# Side-chain recognition in a minibinder for a ribonuclease P protein

The target was the protein component of ribonuclease P, the enzyme that matures the 5′ end of transfer RNA, from an Armatimonadota bacterium. Its binding site combined helical surfaces rich in arginine and lysine with an exposed β-strand and neighbouring nonpolar side chains.

Target sequence: MLPRQERLTRPGAFRAIVGRGRAYRGRYLTLHLLPRGCGPSRVGVSAGKKVGGAVQRNRAKRLLREAFRALRVRLRGPYDLVLVARPDTAAAGLAPVRAEMAALLARAHALNGELRERA

Starting minibinder, 69 residues: MKEYEKEFLDYIEEVEKENPGFTEKYKKEVEELKDDYVESFEDGFELIYKENVKDIKEAVEELVEKLKQ

Modelled complex:
Amino acid sequence: MLPRQERLTRPGAFRAIVGRGRAYRGRYLTLHLLPRGCGPSRVGVSAGKKVGGAVQRNRAKRLLREAFRALRVRLRGPYDLVLVARPDTAAAGLAPVRAEMAALLARAHALNGELRERA
Amino acid sequence: MKEYEKEFLDYIEEVEKENPGFTEKYKKEVEELKDDYVESFEDGFELIYKENVKDIKEAVEELVEKLKQ
């Protein structure tokens, strides 16, 4: 697995999104969003040591991915997004995290209004 | 069966071989981490998948340490 070459030449992409994108901070996550010129939207999730041990960090990341998957169809896009877990992410559960993520995306004007109504 | 799913399960077989009882005790966690592993290779989620795979292996290692007490 590790010698899978530099398929992951994306440390710079992560830093570019966090550095040059817009940040929207919530209680359960920080959203970093950068418009993309072409291709599908891409998402990365991150959880730092303040979230907890490795099991807890993976739980937080799993929760963010599940919430994002529910909202992906509504993205105006395309975007590069980074979703950063906060210490309270895992304890909140899916529904509050999804609601906050939707609110942050709405603040970023990143959601399709018509599809949101009917979906 | 997905090729990534088999790849993860092969890894878990090695962990079980070295740590008897692991998969039975952590059956739920293994299933969840399997799904996380497979998802790391889906379109749109691969932005930092190498870090995701590393974090998944660290979680397995953390559970192994808990098994050993």

All structures and binding effects described here were computed, with a model scoring each interface, and none was measured. Each candidate carried one mutation in the binder and was compared with the incumbent, the best design up to that point.

1. With Asp36 mutated to Glu, the candidate was predicted to bind far worse than the starting design. From the binder's second helix, Asp36 had formed salt bridges with target Arg62 and Arg65, whereas the glutamate version could not be placed reliably on the target. Since the charge was conserved, the extra methylene may have carried the carboxylate out of position.

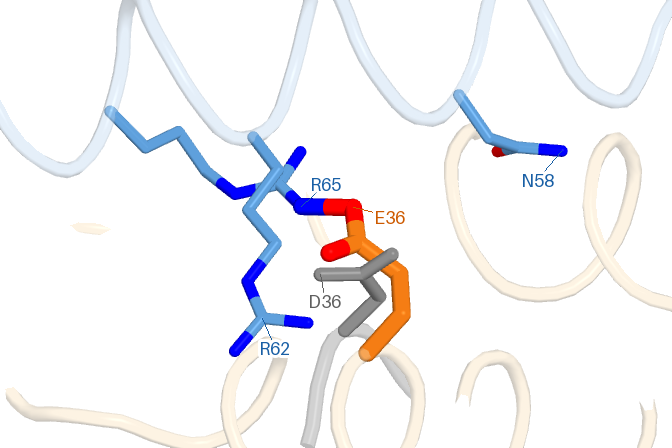
Asp36 to Glu beside target Asn58, Arg62 and Arg65, with the old side chain gray, the new one orange and target residues blue. Only one of the repeated predictions is pictured each time, with dashes for its possible hydrogen bonds; the description keeps to bonds found in a majority of the models.

2. Asn52 to Gly, in the third helix, was predicted to bind more weakly. The asparagine had hydrogen-bonded to target Lys61. The model was unsure how the candidate docked, but glycine has no side chain to make that bond and tends to destabilize helices, and either effect could have contributed.

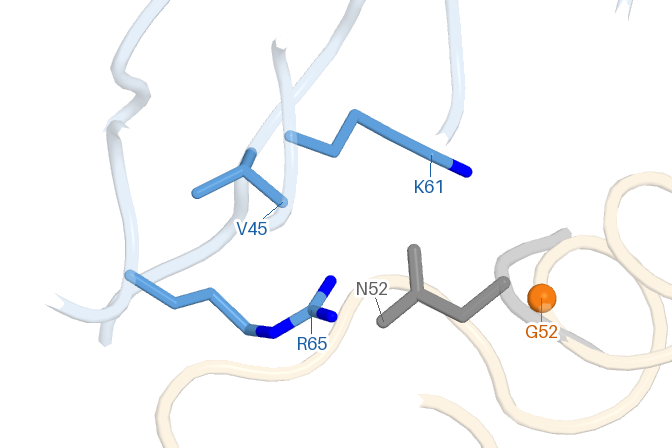
Asn52 to Gly, with target Val45, Lys61 and Arg65.

3. Glu46 to Asp was superior by the score and became the incumbent. Lying in the loop between the second and third helices, the glutamate had only grazed target Leu8, Arg10 and Val43, and the aspartate made no lasting contact. The contacts did not explain the gain.

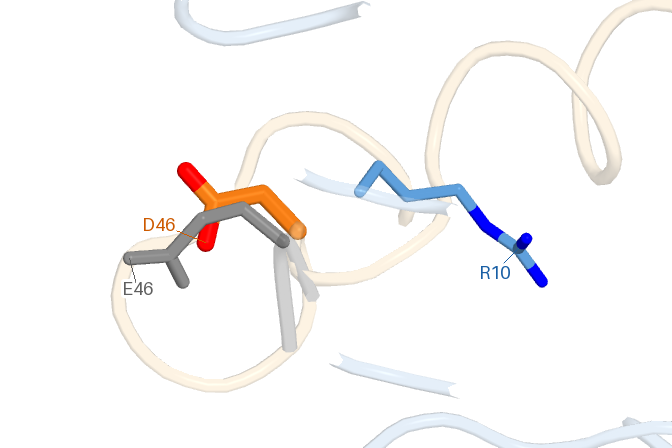
Glu46 to Asp near target Arg10.

4. Ile48 to Asn, in the same loop, was predicted to bind more tightly and was carried forward. Isoleucine had rested against Gly44 and Val45 of the target strand. Asparagine lay against target Phe14 and Gly44 and hydrogen-bonded to the backbone of Val45. An exposed strand offers polar backbone groups that a hydrocarbon cannot satisfy, which probably favored the amide.

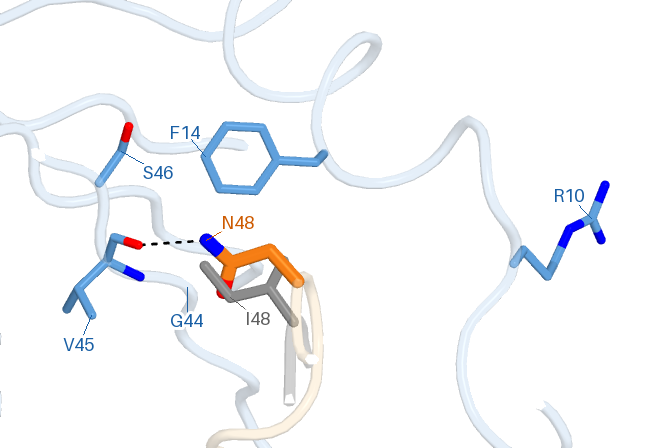
Ile48 to Asn among target Arg10, Phe14, Gly44, Val45 and Ser46.

5. Lys50 to Glu left predicted binding essentially unchanged, and the incumbent stood. This third-helix lysine had formed a salt bridge with target Glu6, while the glutamate found no stable partner. The ion pair apparently contributed little, as is common for those exposed to water.

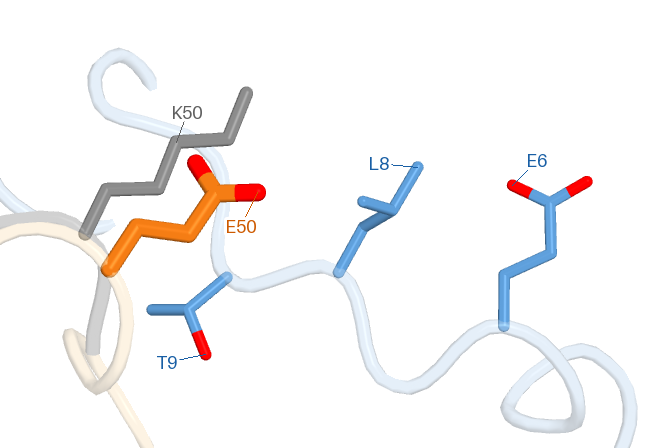
Lys50 to Glu, with target Glu6, Leu8 and Thr9.

6. Glu14 to Met scored about level with the incumbent and was not retained. Neither side chain at this first-helix position kept in contact with the target, so exchanging a charge for a nonpolar group had little bearing on the interface.

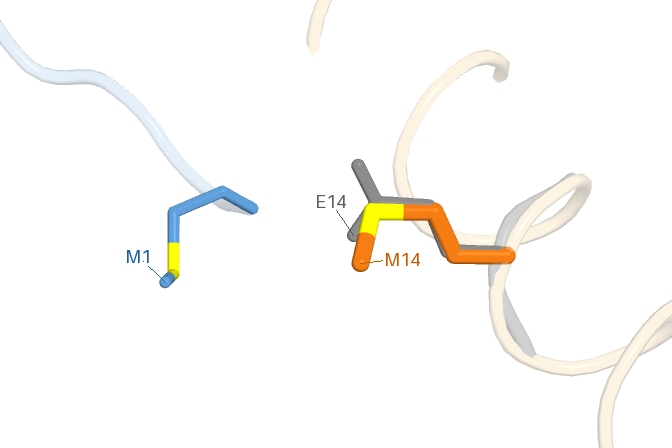
Glu14 to Met, with target Met1.

7. The candidate bearing Phe45 to Lys was predicted to bind worse. The ring of this loop residue had nestled among target Val43, Phe68, Arg65, Arg69 and Arg72, and lysine held none of these contacts. Binder Asp36 and Glu39 also lost their salt bridges to Arg65, and Glu42 its bridge to Arg69. In exchange, binder Asp46 paired with Arg65 and met target Gly44, and Leu47 made a backbone hydrogen bond with Val43. A nonpolar patch rimmed by arginines seemed better suited to an aromatic ring than to another positive charge.

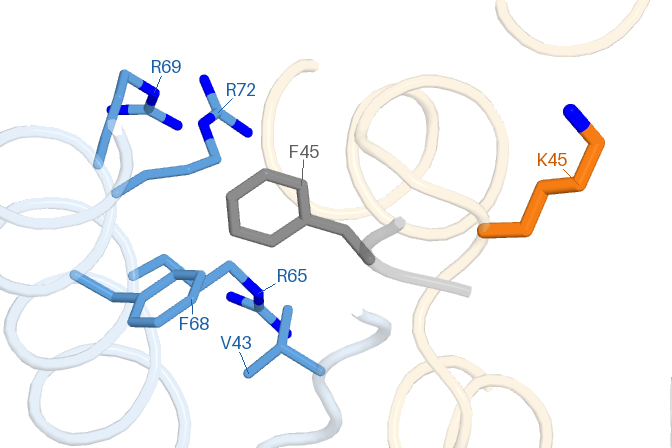
Phe45 to Lys amid target Val43, Arg65, Phe68, Arg69 and Arg72.

8. Glu39 to Ala, in the second helix, was predicted to bind better and became the new incumbent. Glutamate had lain against target Arg65 and formed salt bridges with it and Arg69, while alanine merely brushed both. Elsewhere, binder Leu47 gained contact with target Ile17 and binder Asp55 with target Lys61, although Phe45 drew away from target Arg72. The smaller residue may have let the binder settle more closely, outweighing the lost ion pairs.

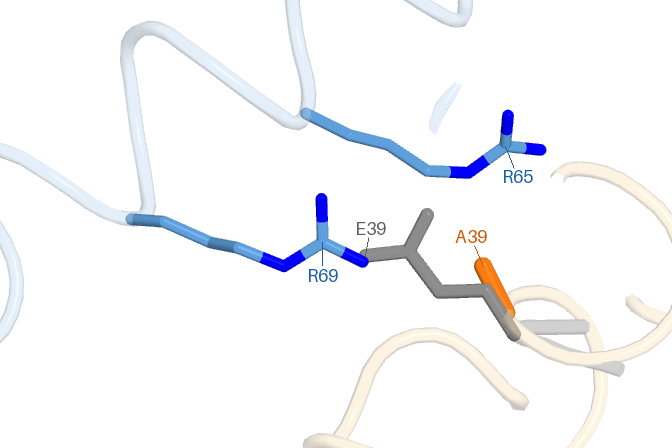
Glu39 to Ala opposite target Arg65 and Arg69.

9. Glu32 to Arg was inferior by the score. The second-helix glutamate had packed against target Arg62 and formed a salt bridge with it. Arginine kept the packing but brought like charges together, a likely source of the penalty. Binder Glu29 took up a bridge to Arg62, while Leu47 and Tyr49 lost contact with target Ile17 and Leu8, respectively.

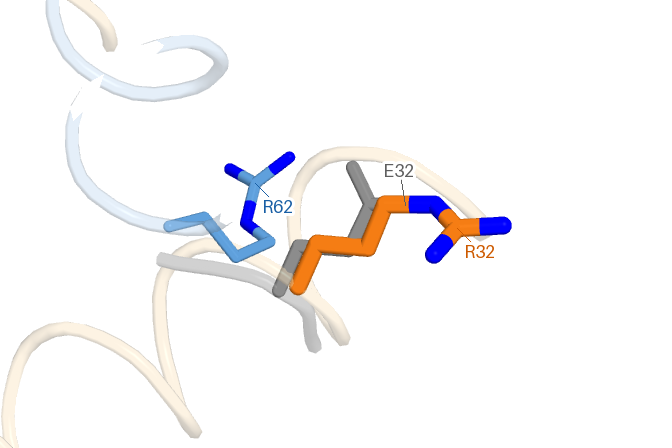
Glu32 to Arg beside target Arg62.

10. Much weaker binding was predicted for Glu58 to Pro. A salt bridge from the third helix to target Arg57 gave way to a glancing contact with target Ala54. Binder Asn52 and Asp55 lost a hydrogen bond and a packing contact, respectively, with target Lys61, although Glu51 gained a backbone hydrogen bond to that lysine and Glu62 packed against Ala54. Proline lacks both the charge and a backbone NH, so it probably disturbed the helix as well as removing the ion pair.

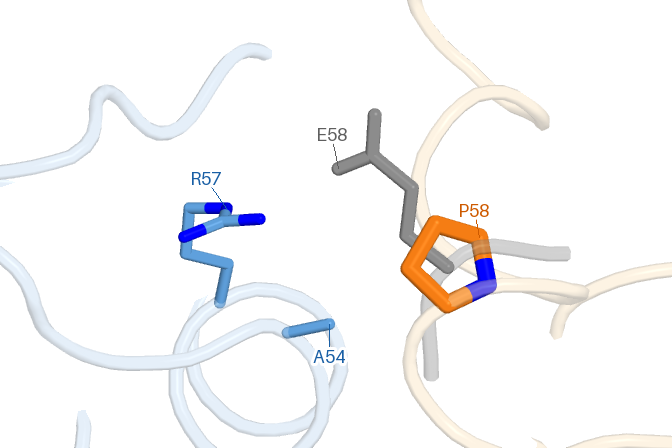
Glu58 to Pro, with target Ala54 and Arg57.

11. Asn52 to Thr was far inferior by the score. In place of the hydrogen bond to target Lys61, threonine made only marginal contact with that residue and target Val45, and binder Asp55 ceased to pack against the lysine. Although polar, the shorter, β-branched side chain apparently could not reach as the amide had.

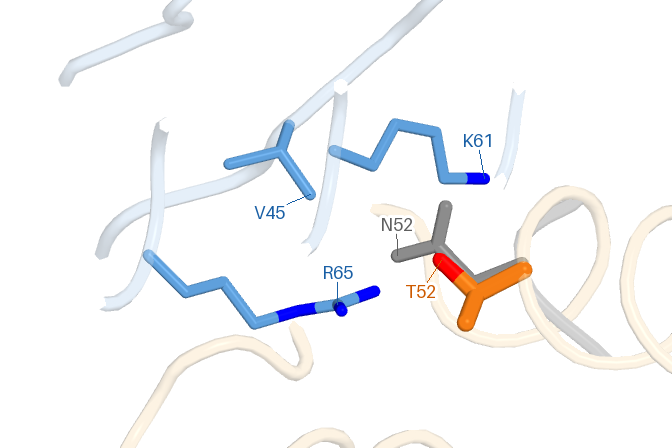
Asn52 to Thr, with target Val45, Lys61 and Arg65.

12. Ala59 to Thr, also in the third helix, was predicted to bind far more weakly. Alanine had fitted against target Ala54 and Val55. Threonine still touched Val55 and added hydrogen bonds to target Asn58 and the Ala54 backbone. However, binder Glu62 lost both its packing and its hydrogen bond with Val55, and binder Leu33 parted from Asn58. The added bulk seemed to pry open a close fit, at a cost the new bonds did not repay.

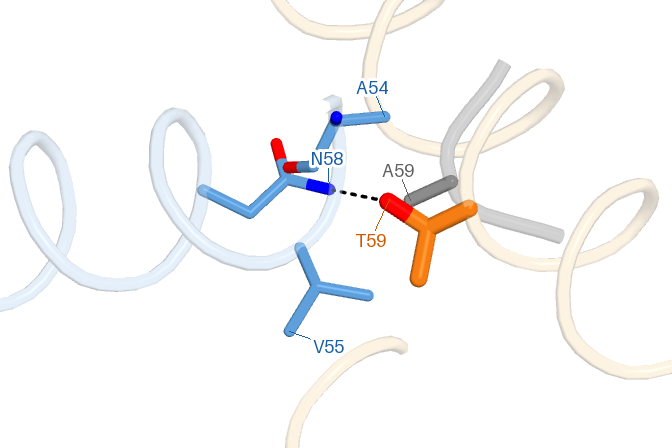
Ala59 to Thr against target Ala54, Val55 and Asn58.

13. Glu32 to Asp made no appreciable difference to predicted binding, and the glutamate stayed. Aspartate preserved both the packing and the salt bridge with target Arg62. Together with the arginine variant, this suggested that charge mattered more than length here.

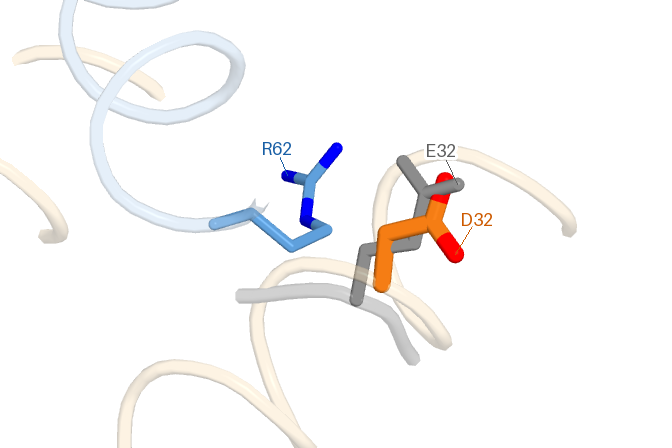
Glu32 to Asp beside target Arg62.

14. With Asp36 mutated to Tyr, the candidate was predicted to bind much worse. The ring spread over target Val45, Lys61, Arg62 and Arg65, but the salt bridges to both arginines disappeared. Binder Glu32 gained a bridge to target Arg59, while Phe45 and Tyr49 lost contact with target Arg69 and Leu8, respectively. As glutamate had also fared badly, the position appeared to need both a negative charge and a short side chain.

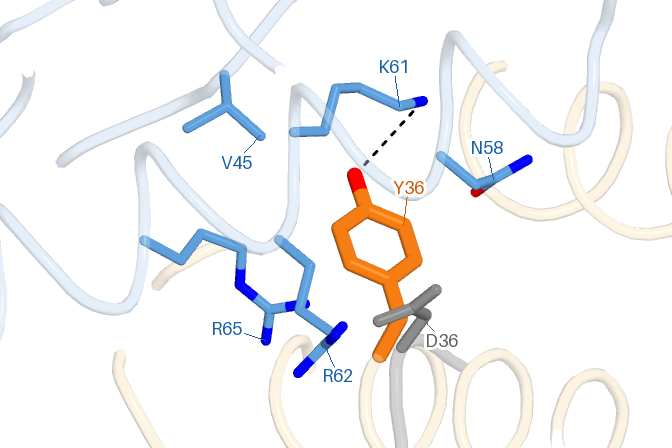
Asp36 to Tyr among target Val45, Asn58, Lys61, Arg62 and Arg65.

15. Ile56 to Tyr scored far below the incumbent. The third-helix isoleucine had made only slight contact with target Asn58, and the candidate yielded no trustworthy docked arrangement. So small a contact could hardly explain the loss, though the larger ring may have crowded the interface or the binder's own core.

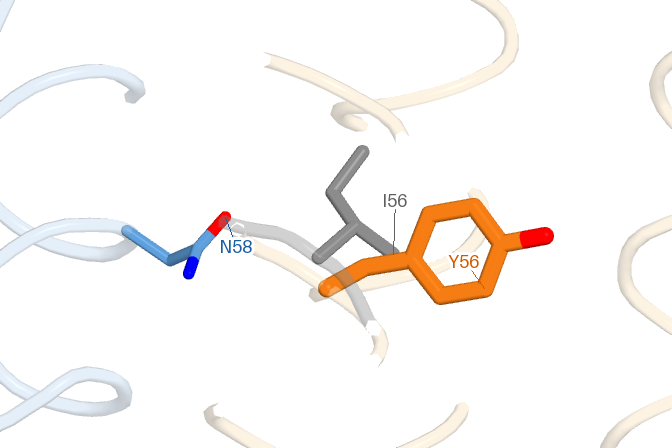
Ile56 to Tyr near target Asn58.

16. Asn52 to Trp was predicted to bind much more weakly. The hydrogen bond to target Lys61 vanished, the indole formed no persistent contact in its place, and binder Asp55 lost its salt bridge to target Arg57. The large ring presumably could not use the space that had suited a small amide.

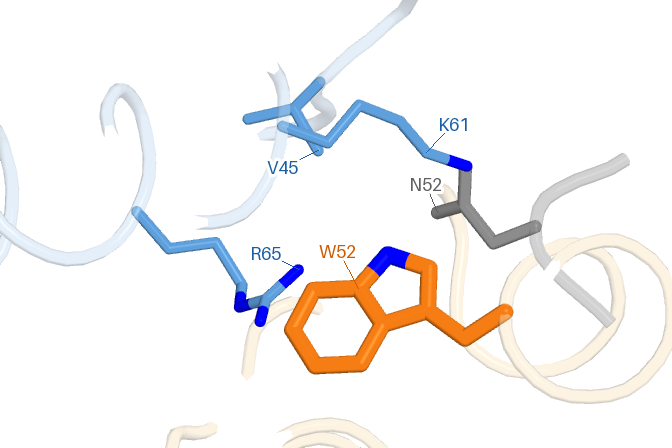
Asn52 to Trp, with target Val45, Lys61 and Arg65.

17. Glu58 to Gln was inferior by the score. The salt bridge with target Arg57 became a hydrogen bond from a neutral amide. Binder Glu62 gained packing against target Ala54, but Asp43 lost a backbone hydrogen bond to target Arg72 and Tyr49 left target Leu8. Because glutamine nearly matches glutamate in shape, the charge itself probably mattered, and proline's greater penalty was consistent with additional strain on the helix.

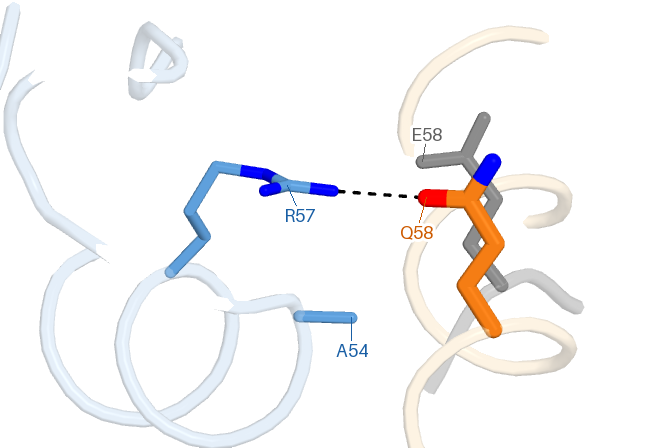
Glu58 to Gln, with target Ala54 and Arg57.

18. Glu51 to Asp was predicted to bind about as well as the incumbent and was not adopted. Either acid at this third-helix position only skimmed target Lys61, so the change in length had little to act on.

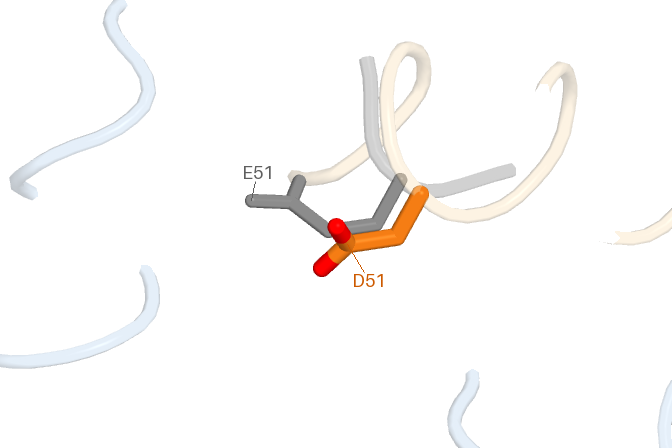
Glu51 to Asp, with no target residue near enough to be drawn.

19. For Asn52 to Tyr, the prediction was far worse binding. Tyrosine packed against target Val45 and hydrogen-bonded to target Arg65, but gave up the bond to Lys61, and binder Phe45 lost contact with target Arg69. Glycine, threonine, tryptophan and tyrosine had all scored below asparagine, suggesting that its compact shape and its reach to Lys61 were hard to replace.

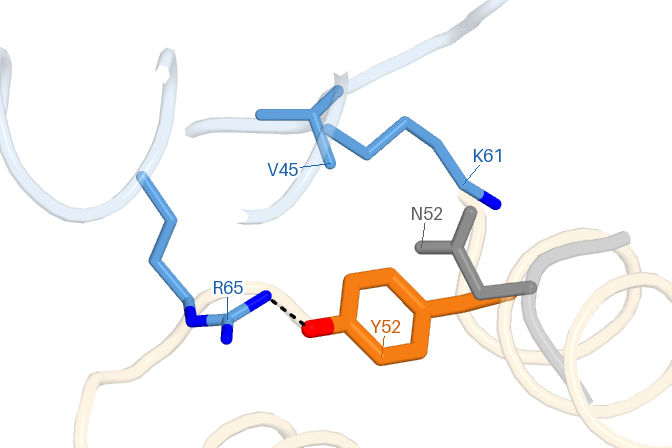
Asn52 to Tyr, with target Val45, Lys61 and Arg65.

The best design overall was candidate 8, which combined Glu46 to Asp, Ile48 to Asn and Glu39 to Ala. It was predicted to bind far better than the starting design, and its interface was modelled with confidence.

Final sequence: MKEYEKEFLDYIEEVEKENPGFTEKYKKEVEELKDDYVASFEDGFDLNYKENVKDIKEAVEELVEKLKQ

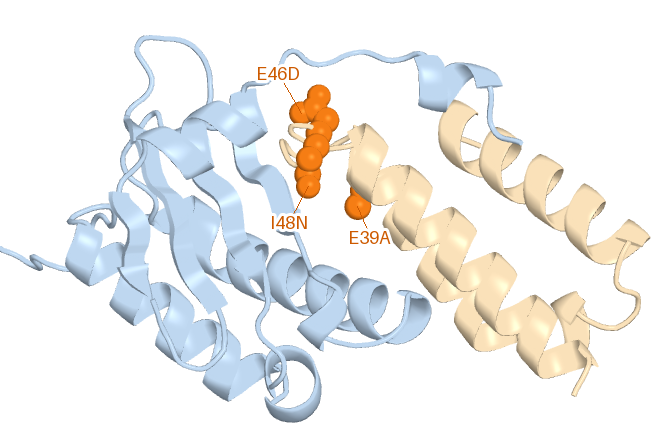
The final complex, with the target pale blue, the binder pale orange and the side chains that differ from the start as orange spheres.

The predictions favored a binder that met the target's basic residues with well-placed acids. Position 36 needed aspartate to engage Arg62 and Arg65, position 32 accepted either acid opposite Arg62, and position 58 preferred glutamate opposite Arg57. Asn52 was the favored partner for target Lys61. More acid was not always better, since alanine surpassed glutamate at position 39.

In the binder's loop, the predictions favored the aromatic Phe45 against target Val43 and Phe68, Asn48 bonding to the target strand and, for unclear reasons, Asp46. In the third helix, they favored the small Ala59 against target Ala54 and Val55. Binder Leu33, Phe41, Asp43, Gly44, Leu47, Tyr49, Asp55, Glu62 and Leu63 completed the modelled interface but were never varied, while positions 14, 50 and 51 tolerated the changes tried. The features to avoid, by these predictions, were positive charge at positions 32 and 45, added bulk at 36, 52, 56 and 59, loss of the amide at 52, and proline or a neutral amide at 58.